# A nanobody against a DUF4286 family protein, one mutation at a time

The target is a DUF4286 family protein from Bradymonadales, and the sequence used here may be just one domain of it. The site is a mixed surface of strands, helices and loops, and the binder is a nanobody of 118 residues.

Target sequence: MLYTVYIKIDTARCNDWETWMQEVHIPDVLDTGCFAHATLARNPDADTDTRRAYRVVYRALSDEAFDTYQKEHAPQLQKEHTERYEGAFEAWRDVLPVIDGY

Starting binder: QVQLVESGGGLVQAGGSLRLSCAASGSISSFSAMGWYRQAPGKERELVAAIAISRGNTYYADSVKGRFTISRDNAKNTVYLQMNSLKPEDTAVYYCAAYDSDREDFYWGQGTQVTVSS

Here is the predicted structure of the unmutated complex.
Amino acid sequence: MLYTVYIKIDTARCNDWETWMQEVHIPDVLDTGCFAHATLARNPDADTDTRRAYRVVYRALSDEAFDTYQKEHAPQLQKEHTERYEGAFEAWRDVLPVIDGY
Amino acid sequence: QVQLVESGGGLVQAGGSLRLSCAASGSISSFSAMGWYRQAPGKERELVAAIAISRGNTYYADSVKGRFTISRDNAKNTVYLQMNSLKPEDTAVYYCAAYDSDREDFYWGQGTQVTVSS
Repeated sequence: MLYTVYIKIDTARCNDWETWMQEVHIPDVLDTGCFAHATLARNPDADTDTRRAYRVVYRALSDEAFDTYQKEHAPQLQKEHTERYEGAFEAWRDVLPVIDGY
Repeated sequence: QVQLVESGGGLVQAGGSLRLSCAASGSISSFSAMGWYRQAPGKERELVAAIAISRGNTYYADSVKGRFTISRDNAKNTVYLQMNSLKPEDTAVYYCAAYDSDREDFYWGQGTQVTVSS
């Protein structure tokens, strides 16, 4: 499973958001043990006048590990993000089965 | 070239213990996680346990929690799976795997057979 979170965050908050993501939130997601790796990236083509666009791409260890994350960890971790940045972001997600890497 | 070499499989009676080893060699600097998966005949391969290389946090499947322990020797680039209180349902081929962030996928070992007799 390749789990991607797409985020647009207000330009006034984006530096704080990047720091918090790198130092707190992404480490907390990885500490669940459900993912092998995470990548935080800019998506400048999706920027707006007021918001900066990013992606966080997580590689799940297995479909079962991803289900464990969704049931046992995701609600609290998403709540922490929402409470900190409410009104200042929008997010959407996709989950893709992995065929192969090279 | 990356190689993952498993060892330590075998035949054991129910209630017994085995320790699996996986030695990694080659271009391994971009590994972010290592772990063990298993596949029994007629079943899909399933994650057993994993350990993050940098952070050291672990994951265990519910079916093995409290019985299996994953650990890593950083100096030897080797991961271990200590399997205690083995059950016949633990019978499978056990595969070592390592996630490589440069490749964005797993490398796999050849597997080692574990057979637990009742």

On the target, strands supply A36, H37 and R59, with L61 in an adjoining loop. One helix carries P27, L30 and D31, another carries E64 and A65, and the chain ends in D100, G101 and Y102. The nanobody meets this surface with its three binding loops, CDR1 to CDR3, and part of its framework. Its residues are numbered sequentially, without an antibody numbering scheme.

All structures and binding effects described here are computed, and none is measured. Each candidate is a single mutation of the running best, which at first is the starting binder.

## CDR3 over the target's strands

Y to E at position 99 is a large predicted loss for binding. In the starting binder, Y99 of CDR3 lies against target A36, H37 and R59, whereas the glutamate variant cannot be placed on the target with confidence. A carboxylate might seem a natural partner for R59, but it probably cannot replace the broad surface of a ring.

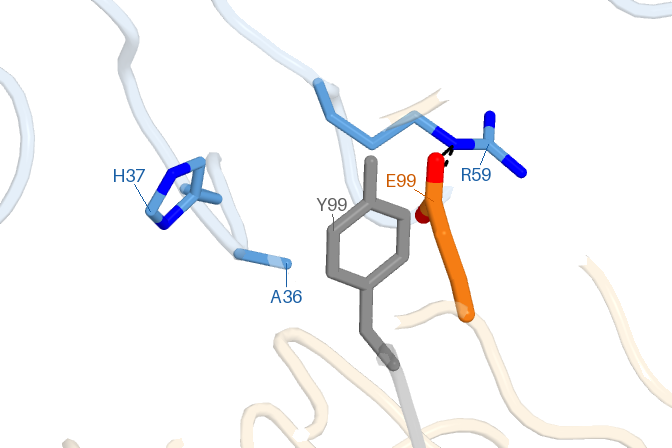
Y to E at binder position 99, with the old side chain in gray, the new one in orange, and target A36, H37 and R59 in blue. The close-ups each come from a single predicted structure, whose polar contacts are dashed; only those that persist from model to model count as bonds in the text.

With Y to W at position 99, predicted engagement with the target fades sharply. Tryptophan keeps an aromatic surface for target A36, H37 and R59, yet no reliable complex emerges. Aromatic character alone seems insufficient: the larger indole may not fit where the tyrosine does. Y99 stays.

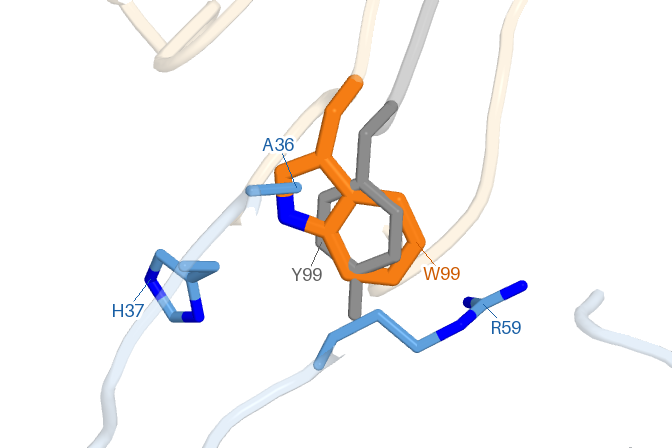
Y to W at binder position 99, beside target A36, H37 and R59.

## CDR2 and CDR3 around target L61 and the D31 helix

The binder with A to P at position 50 is expected to bind far less avidly than the running best. Binder A50, in CDR2, rests its methyl group on target L61, and the proline variant has no dependable bound structure. Proline restricts the backbone and lacks an amide hydrogen, so it may distort the nanobody where CDR2 begins.

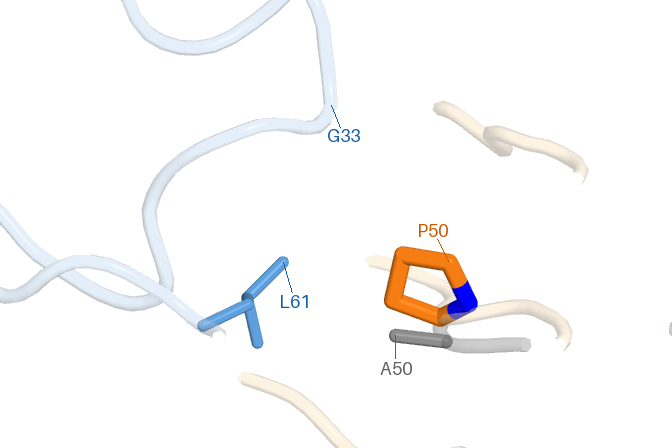
A to P at binder position 50, with target G33 and L61.

In terms of predicted binding, R to Y at position 55 makes the binder far inferior to the running best. Binder R55, in CDR2, lies along target P27 and L30 and forms a salt bridge with D31. The variant's placement is too uncertain to read contacts from. Because the mutation both removes a charge and adds a rigid ring, this candidate alone cannot say which matters.

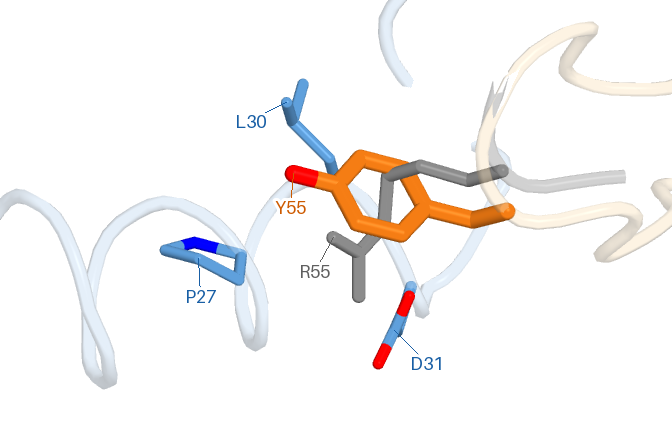
R to Y at binder position 55, near target P27, L30 and D31.

F to I at position 106 is a large computed loss for binding. Binder F106, in CDR3, sits against target R59 and L61, and with isoleucine no convincing binding mode appears. Isoleucine is also hydrophobic, but it is shorter and branches near the backbone, which suggests that reach and flatness matter here.

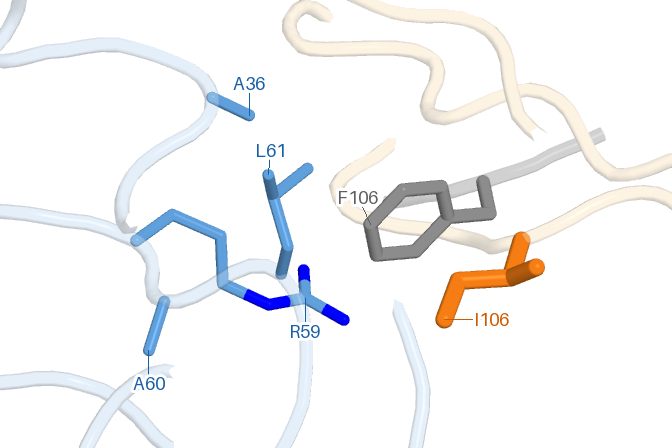
F to I at binder position 106, with target A36, R59, A60 and L61.

## CDR3 at the target's C-terminal tail

With D to H at position 105, modelled engagement with the target intensifies. Binder D105 forms a salt bridge with target R59, but it also sits near the negative charge of target D100. H105 gives up the salt bridge and hydrogen bonds to D100, while keeping the packing against target G101 and the hydrogen bond to its backbone. Elsewhere, binder R103 gains a backbone-to-backbone hydrogen bond with target Y102, and binder D62 comes close to the like-charged target E72.

Replacing a repulsion with a hydrogen bond, together with closer pairing along the tail, plausibly outweighs the costs. A salt bridge has to be judged together with the other charges around it. H105 is carried forward.

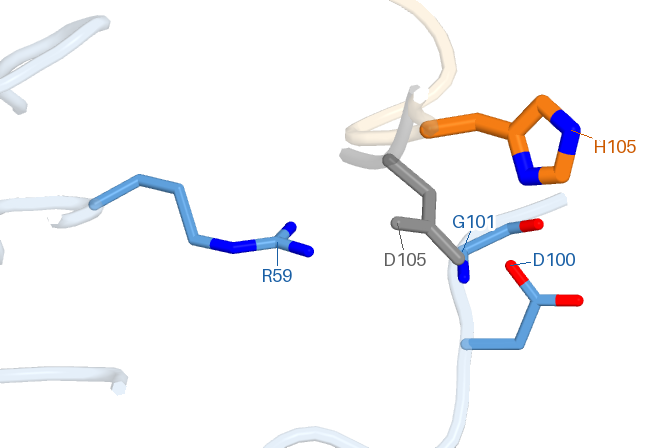
D to H at binder position 105, among target R59, D100 and G101.

## The loops facing target A36, H37 and R59

The binder with S to G at position 32 is predicted to bind less avidly than the running best. Binder S32, in CDR1, hydrogen bonds to the backbone of target A36, whereas glycine only grazes that residue. Binder F106 also loses its contact with target L61. Removing the side chain and freeing the backbone may loosen the fit beyond CDR1 itself.

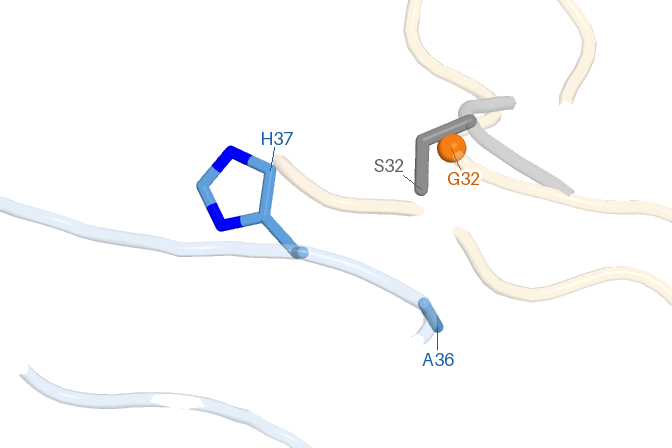
S to G at binder position 32, beside target A36 and H37.

For predicted binding, S to D at position 101 leaves the binder far inferior to the running best. Binder S101, in CDR3, tucks against target H37, and the aspartate variant yields no trustworthy complex. One possible reason is that a carboxylate is much costlier than a hydroxyl to pull out of water into a close contact.

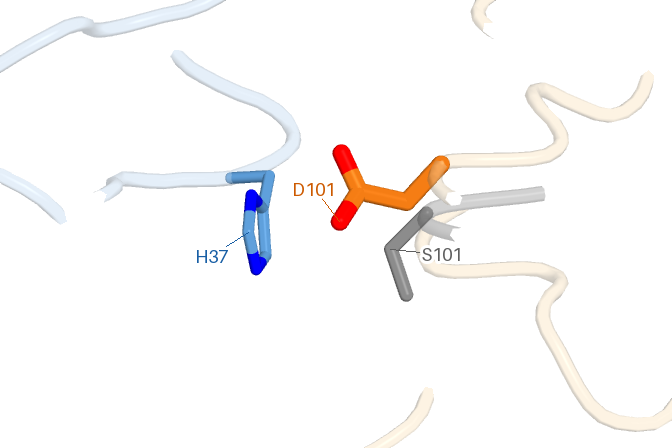
S to D at binder position 101, next to target H37.

Y to Q at position 99 is a large loss for modelled binding. The tyrosine's packing on target A36, H37 and R59 again gives way to an uncertain placement. Glutamine is neutral, so charge cannot be the whole problem at this position. Taken together, glutamate, tryptophan and glutamine suggest a need for a ring of about tyrosine's size.

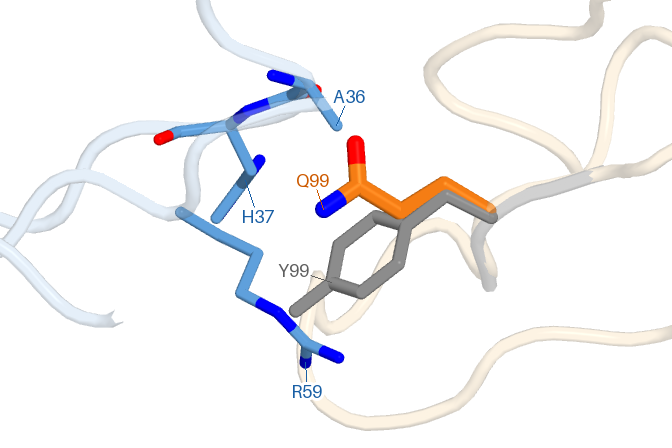
Y to Q at binder position 99, with the variant overlaid on the earlier design's pose beside target A36, H37 and R59.

With S to T at position 32, engagement with the target is predicted to strengthen. Binder T32 makes the same hydrogen bond to the backbone of target A36 as serine does, so the contacts do not explain the gain. Threonine keeps the hydroxyl and adds a branch that may steady CDR1, a reading that also fits the setback with flexible glycine. T32 joins H105 in the running best.

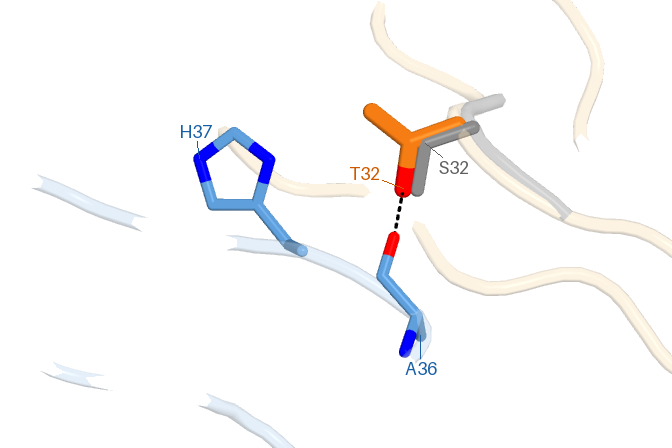
S to T at binder position 32, beside target A36 and H37.

The binder with F to M at position 106 is expected to bind much less avidly than the running best. Where phenylalanine leans on target R59 and L61, methionine makes no lasting contact with the target. It is longer and more flexible than isoleucine, yet neither substitutes for the ring, so hydrophobicity alone appears inadequate.

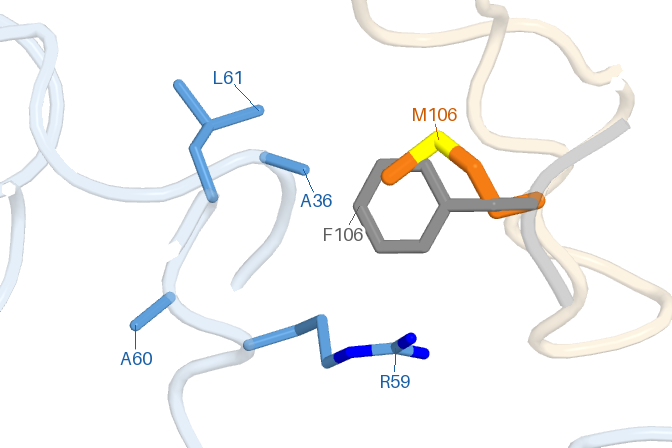
F to M at binder position 106, with target A36, R59, A60 and L61.

## The target's D31 helix and its R59 and L61 patch

In terms of computed binding, R to G at position 55 puts the binder about on par with the running best. Glycine keeps neither the packing on target P27 and L30 nor the salt bridge with D31. Meanwhile, binder N57 moves its hydrogen bond from the backbone of target L30 to D31. Either that shift compensates, or the arginine contributes less than its contacts suggest. With no clear gain, R55 stays.

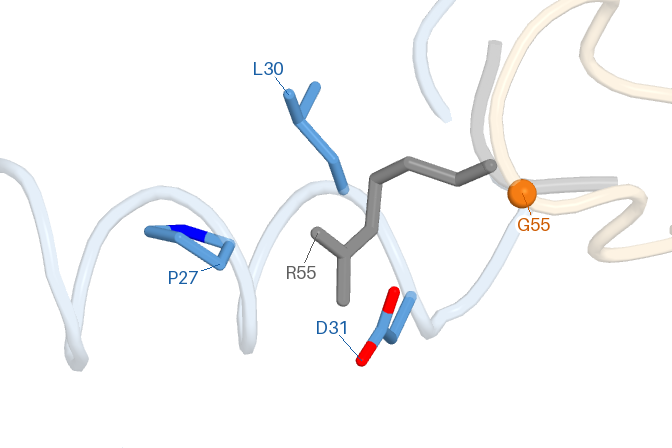
R to G at binder position 55, near target P27, L30 and D31.

F to E at position 106 is a large predicted loss for binding. Phenylalanine covers target R59 and L61, while the glutamate variant finds no well-defined position on the target. Glutamate could in principle pair with the arginine, but it is a poor neighbor for leucine. Like isoleucine and methionine, it lacks the flat ring this patch seems to prefer.

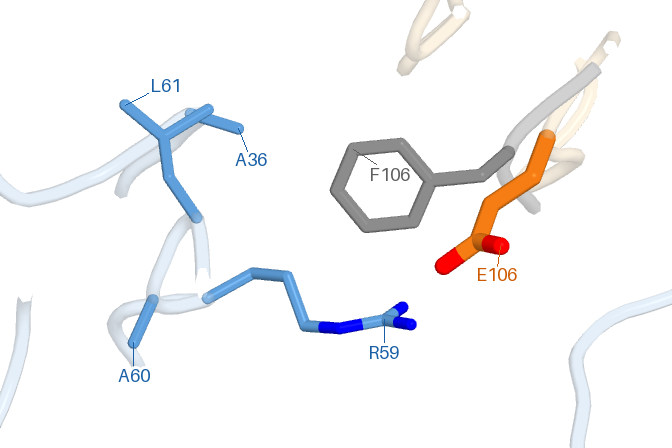
F to E at binder position 106, with the variant overlaid on the earlier design's pose beside target A36, R59, A60 and L61.

## CDR2 along target L30 and D31

With N to H at position 57, predicted engagement remains about steady. In the running best, N57 of CDR2 hydrogen bonds to the backbone of target L30 and rests against D31. Histidine keeps that packing and hydrogen bonds to D31 instead, while binder R55 loses touch with target P27. The exchange looks roughly even, and it is not carried forward.

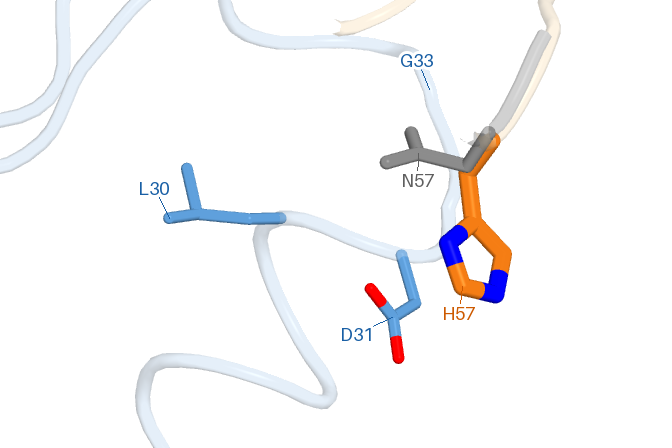
N to H at binder position 57, with target L30, D31 and G33.

The binder with N to M at position 57 is expected to bind about as avidly as the running best. Methionine still lies against target D31, but the hydrogen bond to the L30 backbone disappears, as does the contact between binder R55 and target P27. Neither interaction therefore seems essential. N57 remains in place.

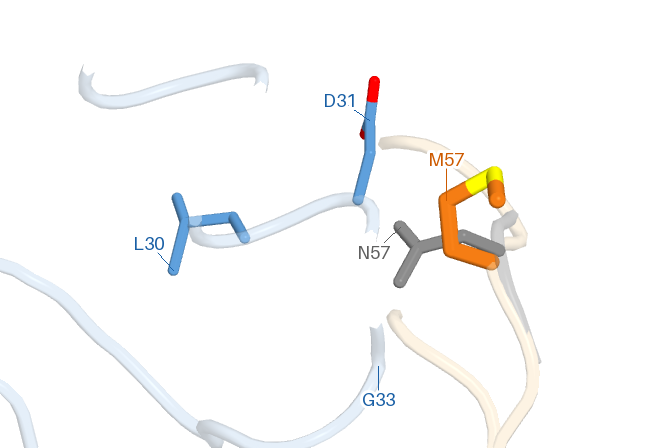
N to M at binder position 57, with target L30, D31 and G33.

For modelled binding, R to Y at position 55, now in a binder carrying T32 and H105, makes the candidate inferior to the running best. Tyrosine touches target L30 but loses the arginine's contact with P27 and its salt bridge with D31. Glycine gives up those contacts too at no clear cost, so the likelier trouble is accommodating the bulky ring beside this helix.

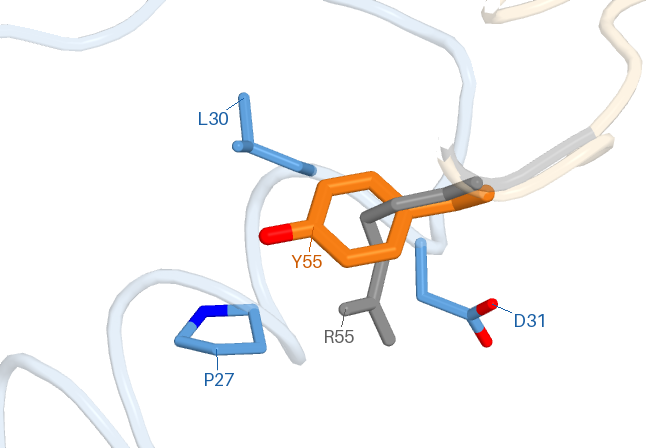
R to Y at binder position 55, near target P27, L30 and D31.

N to K at position 57 is predicted to be roughly binding-neutral. Lysine keeps the packing against target D31 and drops the hydrogen bond to the L30 backbone. Despite their opposite charges, lysine and D31 form no salt bridge in the model, perhaps because the long side chain does not hold its amine in a suitable place. The running best is unchanged.

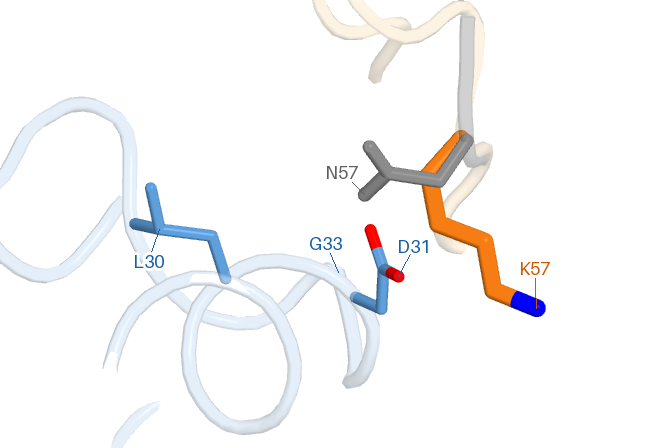
N to K at binder position 57, with target L30, D31 and G33.

With N to T at position 57, computed engagement with the target intensifies. Threonine trades the hydrogen bond to the backbone of target L30 for one to D31, against which it also packs. Histidine makes the same trade without a gain, so that bond alone does not explain the result. The compact, branched threonine may supply it with less disturbance, since binder R55 here keeps its contact with target P27. T57 is carried forward.

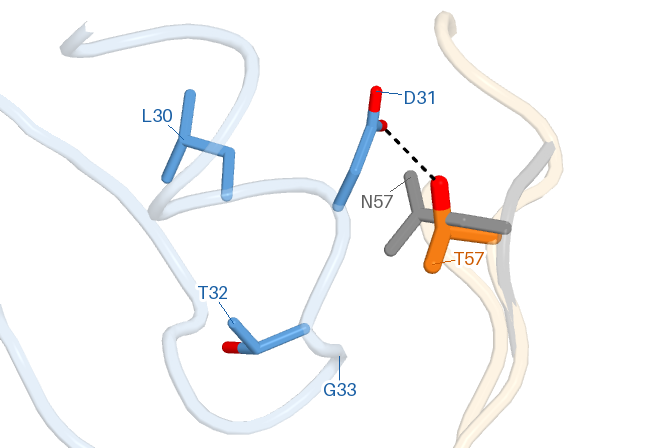
N to T at binder position 57, with target L30, D31, T32 and G33.

## The interface as a whole

The best design overall combines D to H at position 105, S to T at position 32 and N to T at position 57. It is predicted to bind far better than the starting binder, and its interface is modelled with confidence.

Final binder: QVQLVESGGGLVQAGGSLRLSCAASGSISSFTAMGWYRQAPGKERELVAAIAISRGTTYYADSVKGRFTISRDNAKNTVYLQMNSLKPEDTAVYYCAAYDSDREHFYWGQGTQVTVSS

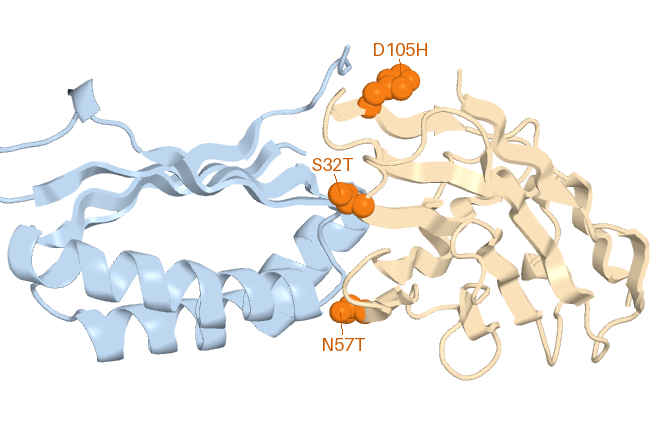
The whole final complex, with the target in pale blue, the binder in pale orange, and the side chains that differ from the start as orange spheres.

The predictions favor an aromatic center in CDR3, with binder Y99 over target A36, H37 and R59, and binder F106 against target R59 and L61. Shape appears to matter at both positions, because every replacement tried fares far worse. Nearby, they favor the small binder residues A50, against target L61, and S101, against target H37. Binder Y37, L47 and Y59 also contact the target, but no candidate tests them, nor the like-charge pairings of binder E46 with target E64 and binder D62 with target E72.

Around that center, the predictions favor hydrogen-bonding side chains of modest size: binder T32 for the backbone of target A36, binder T57 for target D31, and binder H105 for target D100 and G101. The side facing the D31 helix is more forgiving, accepting arginine or glycine at binder position 55 and several chemistries at 57.

In the binder, the predictions argue against replacing the rings at 99 and 106, and against proline at 50, glycine at 32, tyrosine at 55 and aspartate at 101. They also disfavor acidic side chains at 99, 105 and 106, however inviting the positive charge of target R59 may look.